# Covering a mixed surface on the toxin CcdB

This site on the Sphingopyxis toxin CcdB posed a problem of mixed chemistry: nonpolar side chains lay beside exposed backbone and acidic groups. A binder had to cover the former without stranding the latter away from water. Every structure and binding verdict here came from computation, not experiment.

Target sequence: MAQLDVFRTDEGEYLLDFQSDTLDHYNTRFVIPLVSPDHGPKLAERLNPVFAIDDEPMALYTQFALTVPVADLKYFVTSLSDQHYLVMSALDMLISGY

Starting binder sequence: SDEAKKEMMEILREEAEELLKEDDPDVDFILWLYSKVAEIAAELKDREMFEEIESTIEDVMEEFGISPDVANFYRILLRLMAKRFN

The predicted pose of the binder on its target:
Amino acid sequence: MAQLDVFRTDEGEYLLDFQSDTLDHYNTRFVIPLVSPDHGPKLAERLNPVFAIDDEPMALYTQFALTVPVADLKYFVTSLSDQHYLVMSALDMLISGY
Amino acid sequence: SDEAKKEMMEILREEAEELLKEDDPDVDFILWLYSKVAEIAAELKDREMFEEIESTIEDVMEEFGISPDVANFYRILLRLMAKRFN
């Protein structure tokens, strides 16, 4: 698994793996939930970018980043590496607040 | 360290509880704080604290009329955190 890969759990949740590839020795990953903007908290500009995942709009809820067991990252969906700058801008907003 | 994490949980929980006492509380921020307490509780495998925070989040969402879709978001988030107990 690589940074900015999107996975789906057995329960149907979408998770962006943002952990660096150099940290692959751990049994957990830092992930960010991807949820339809119609089904989650109010979006903030830059912090919660929206991507097309499986042809559906999915908001990146960056402020709710968490760790999950690697085993739960079961089904690869896509990679957001081609939109790296939007993901990094959202993370920068979370860390710096600007 | 586990001691530092326990201290952090207490600080975040106390902050959330103090903010709830304000006249027009920022409920979204308060729920975010409680979600961070739940995450640390799951990391520490403190099931008692996690379940207590889970109940607190449900109570806050009910009291402030959080929409069903947003409530489901928090329930999904808590379910993801609970995977650490395995």

The 86-residue minibinder met the target through helices 2 and 4. Each round altered the reference, the best design so far, and substitutions were kept only when the variant replaced it.

## Helix 4 and its neighbours

Round 1 tried V70A+R79K+L80S. Binder V70 rested on target P41, R79 grazed target E13, and L80 lay against target E13 and L15. Against the starting reference, the variant likely lost heavily on binding. No reliable pose emerged, perhaps because alanine and serine offered too little nonpolar surface.

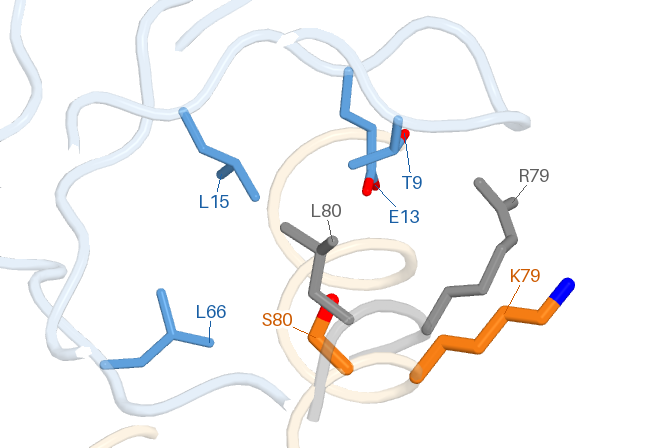
L80S and R79K near target E13, L15 and L66, with old side chains gray, new ones orange and target residues blue. Each close-up shows one of several predicted models, with close polar atoms joined by dashes; a bond that most other predictions lack is treated as absent in the text.

Round 2 tried F73I+M81W. Binder F73 nestled among target V35, G40, P41, Y61 and F64, while M81 brushed target L66. Predicted affinity was far below the reference's. W81 reached L66, but I73 lost G40, and binder W32 left target Q63 and F64. A smaller anchor, a bulkier neighbour or both may have shifted the binder.

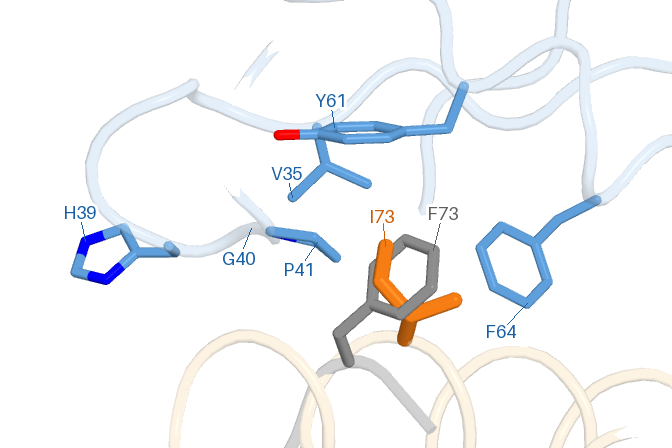
F73I among target V35, P41, Y61 and F64.

Round 3 tried S35N+D69K. Binder S35 skimmed target F64, and D69 hydrogen-bonded to target H39. The variant was predicted to bind better and became the reference. N35 settled against F64, K69 touched H39 without the hydrogen bond, and binder L77 reached target P33. Fuller packing may have helped, as may removing a negative charge near target D38.

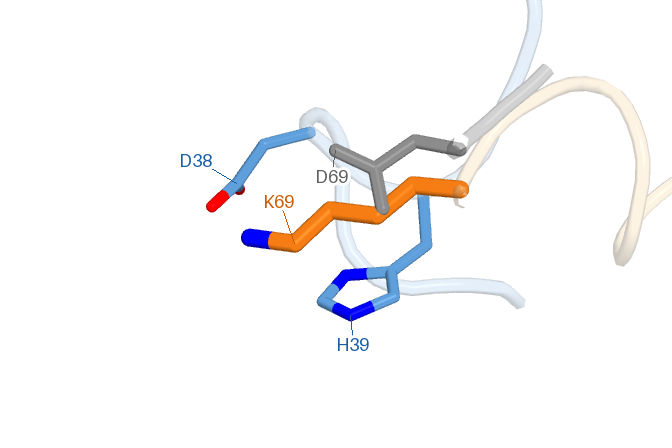
D69K beside target D38 and H39.

## The target's backbone and the F64 patch

Round 4 tried E39Q+T56S+R84G. Binder E39 leaned on target L66, T56 had no steady contact, and R84 hydrogen-bonded to target T67. Introducing these left predicted affinity about level, so the reference stayed. Q39 gained a hydrogen bond to the backbone of target A65, which glutamine's amide can donate, while G84 lost contact. The changes may have cancelled, or both mattered little.

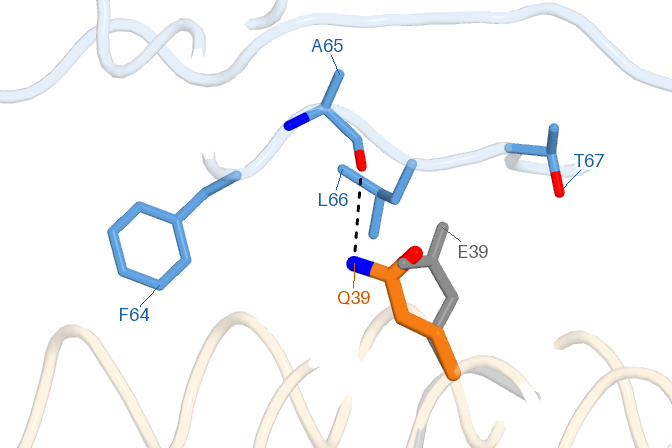
E39Q beside target A65 and L66.

Round 5 tried I40L+E54K+K69D+L77I. Binder I40 and E54 lacked steady contacts, K69 touched target H39, and L77 covered target P33 and F64. The target was expected to find this variant a looser partner. I77 kept both neighbours and D69 regained its hydrogen bond, so contacts did not explain the loss, though the restored negative charge was a suspect.

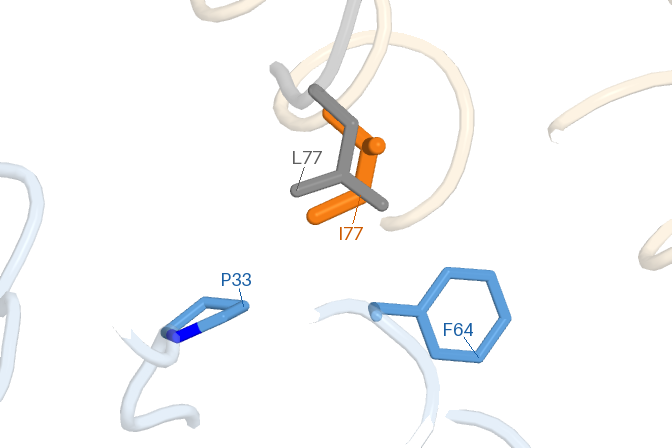
L77I beside target P33 and F64.

Round 6 tried K36H+E39K+V70K+I76N. Binder K36 hydrogen-bonded to the backbone of target Q63 and A65, while E39, V70 and I76 touched target L66, G40 and P41, and E13, respectively. The predicted advantage went to the reference. K39 bonded to A65, but H36 lost contact and K70 left P41. Histidine probably lacked lysine's reach.

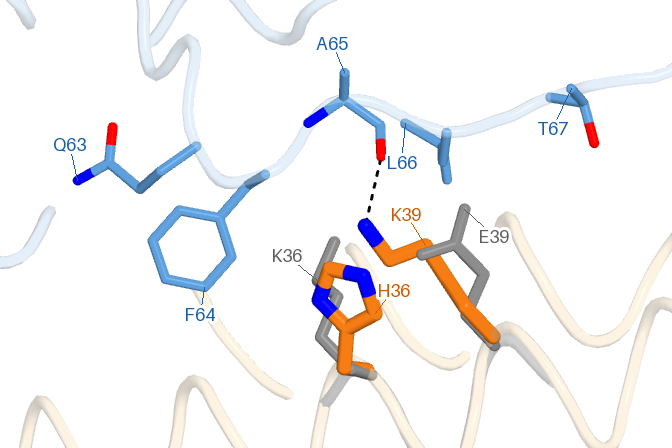
E39K and K36H along target Q63, A65 and L66.

Round 7 tried D28E+E39N+K69E+V70T. Binder D28 grazed target P41 and K42, E39 touched target L66, K69 target H39, and V70 target G40 and P41. Against the reference, the variant likely lost on binding. N39 and T70 made only glancing contacts, suggesting that asparagine was too short and threonine too polar. E69 also returned an acid to the D38 neighbourhood of the target.

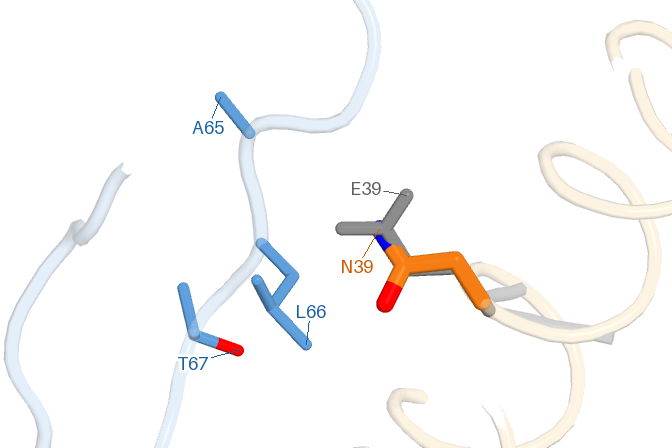
E39N near target A65, L66 and T67.

## The pocket beside target Y61

Round 8 tried K36H+E43Q+F73T. Binder K36 held the target backbone, E43 had no steady partner, and F73 occupied the pocket. Affinity appeared far lower in the model, which found no dependable pose. Since K36H had appeared in a milder loss, suspicion fell on small, polar threonine replacing the ring.

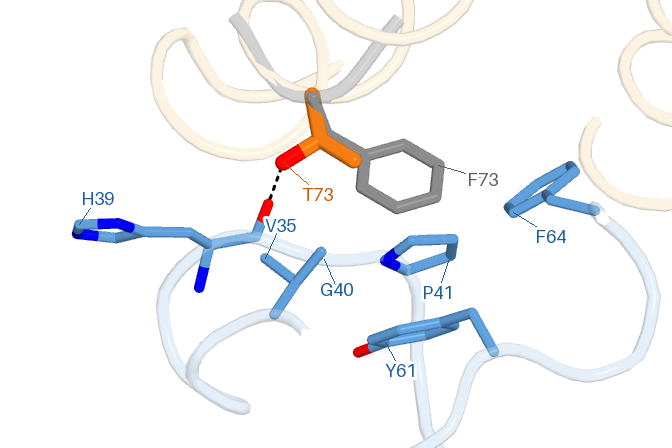
F73T with target V35, P41, Y61 and F64.

Round 9 tried K36D+F73I+L80H, replacing the binder's same backbone donor and pocket ring, plus a leucine then touching target L66. The variant was predicted to bind far worse than the reference, without a trustworthy pose. Aspartate could not donate to backbone carbonyls, and both nonpolar contacts probably suffered too.

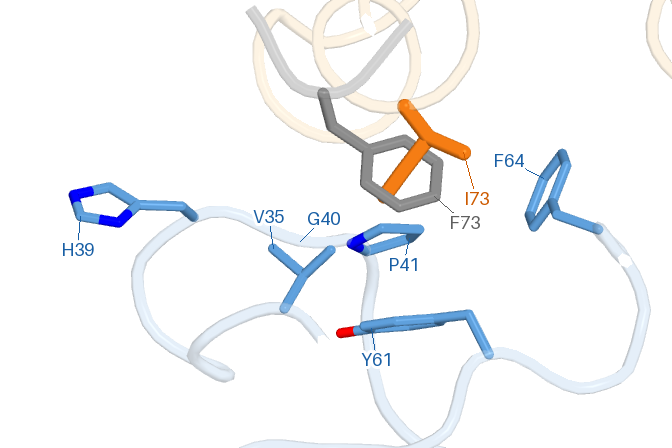
F73I with target G40, P41, Y61 and F64.

## Around target E13, L66 and T67

Round 10 tried E39R+Y74F+L80M+R84K. Binder E39 and L80 touched target L66, Y74 lay on target F64, and R84 bonded to target T67. Introducing these sharply lowered predicted affinity. M80 spread across target E13, L15, L66 and V68, F74 added target P41, and K84 still bonded to T67. Binder K36 lost its bond to target Q63, but the contacts hardly explained so large a drop.

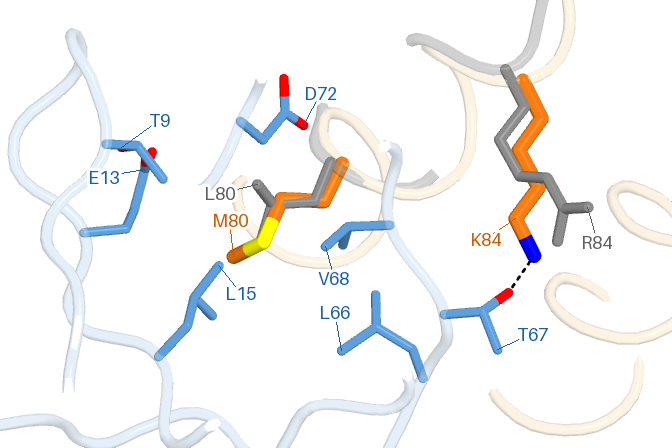
L80M and R84K near target L15, L66, T67 and V68.

Round 11 tried E39Q+E43A+Y74H+I76T. Binder E39, Y74 and I76 touched target L66, F64 and E13, respectively, and E43 had no steady contact. The target was expected to find this a tighter partner, and it became the reference. Q39 again bonded to target A65, while H74 and T76 kept their predecessors' neighbours. That bond, or shedding acids near an acidic site, may have helped, though no substitution was isolated.

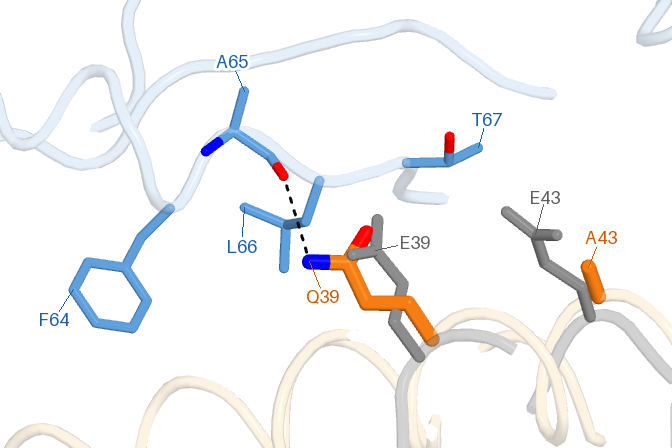
E39Q and E43A near target A65, L66 and T67.

Round 12 tried Q39I+R79M+R84N. Binder Q39 engaged target A65 and L66, R79 now formed a salt bridge with target E13, and R84 rested on target T67. The reference held a large predicted advantage. N84 bonded to T67's backbone and M79 touched target E11, but I39 barely reached its neighbours. Losing both the amide and the charge pair was a plausible cause.

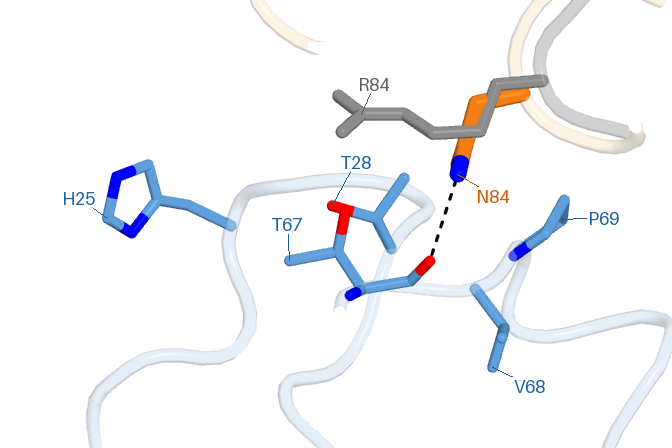
R84N near target T67, V68 and P69.

## Contacts across both helices

Round 13 tried W32G+K69N+L77M. Binder W32 covered target Q63 and F64 and bonded to Q63's backbone, K69 touched target H39, and L77 met target P33 and F64. Against the reference, the variant likely lost on binding. M77 kept its neighbours and N69 bonded to the backbone of target D38, but G32 barely reached F64. The missing indole seemed the likeliest cost.

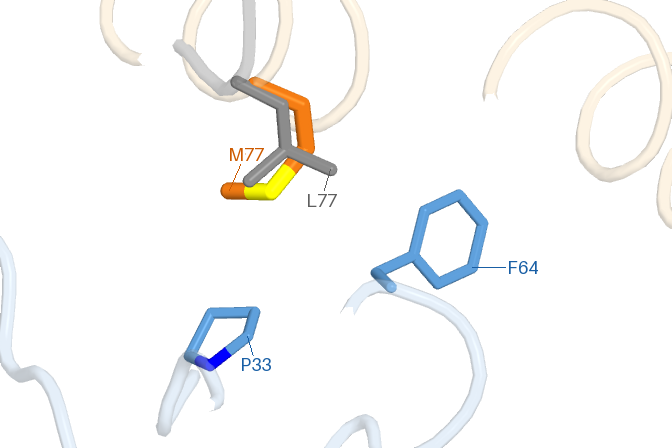
L77M beside target P33 and F64.

Round 14 tried L80H+R84G. Binder L80 touched target E13 and L66, and R84 target T67. Computed affinity was far lower than the reference's. H80 hydrogen-bonded to target E13 and D72 but left L66, and G84 lost contact. Because R84G had appeared in a tie, histidine was the stronger suspect, perhaps too polar for this spot.

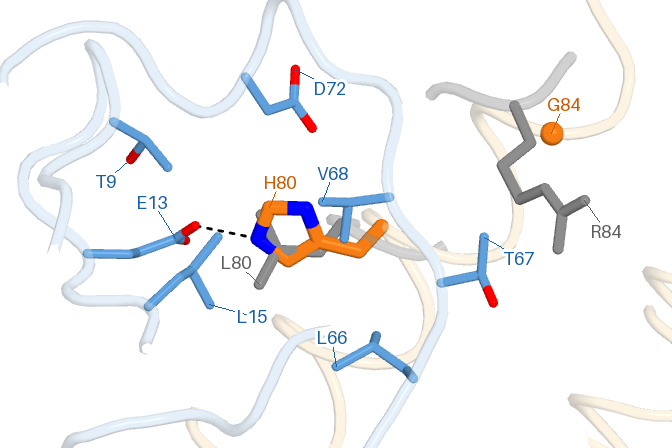
L80H and R84G near target E13, T67, V68 and D72.

Round 15 tried W32F+K36R+K69R+L80M. Binder W32 and K36 bonded to the backbone of target Q63, K69 touched target H39, and L80 target E13 and L66. The variant was predicted to bind worse than the reference. R36 bonded to target A65, R69 bonded to target D38, and M80 spread wider. F32 kept its packing but could not donate a hydrogen bond. Losing the bonds to Q63, and binder R79's salt bridge, may have outweighed the additions.

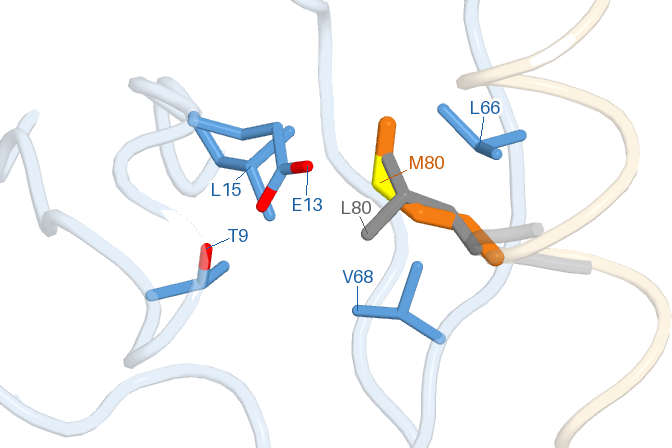
L80M among target E13, L15, L66 and V68.

Round 16 tried I66V+L77M+M81I. Binder I66, in a loop, had no steady contact, L77 met target P33 and F64, and M81 grazed target L66. Introducing these raised predicted affinity, and all were kept. Their own contacts scarcely changed, while binder L80 traded target L66 for L15 and R79 lost its salt bridge. Subtle repacking was possible, but the contacts left the gain unexplained.

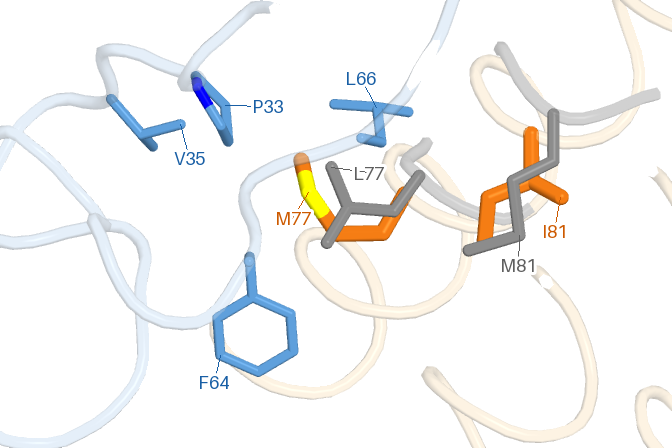
L77M and M81I near target P33, F64 and L66.

## What the predictions favored

The best design carried S35N+E39Q+E43A+I66V+D69K+Y74H+I76T+L77M+M81I. It was predicted to bind far better than the start, with a confidently modelled interface.

Final binder sequence: SDEAKKEMMEILREEAEELLKEDDPDVDFILWLYNKVAQIAAALKDREMFEEIESTIEDVMEEFGVSPKVANFHRTMLRLIAKRFN

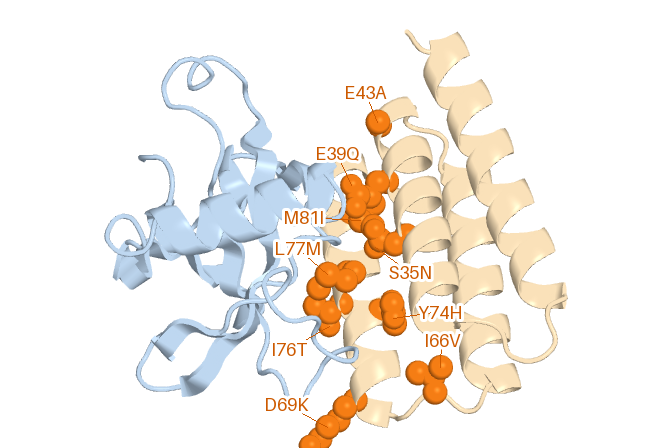
The final complex, with the target pale blue, the binder pale orange and side chains differing from the start as orange spheres.

The predictions favored a nonpolar centre on the binder: F73 in the pocket, M77 over target P33 and F64, V70 on target P41, and L80 by target L15. Every variant replacing F73 or L80 fared worse, though always alongside other substitutions.

Around that centre, they favored donors able to reach the backbone of target Q63 and A65, supplied by binder W32, K36 and Q39. Binder N35 and H74 flanked target F64, and K83 paired with target E11 and D72. They disfavored shrinking the aromatic anchors, polar residues at binder position 80, short side chains at 36 and, tentatively, acids at 69. Extra contacts alone did not ensure better predicted binding.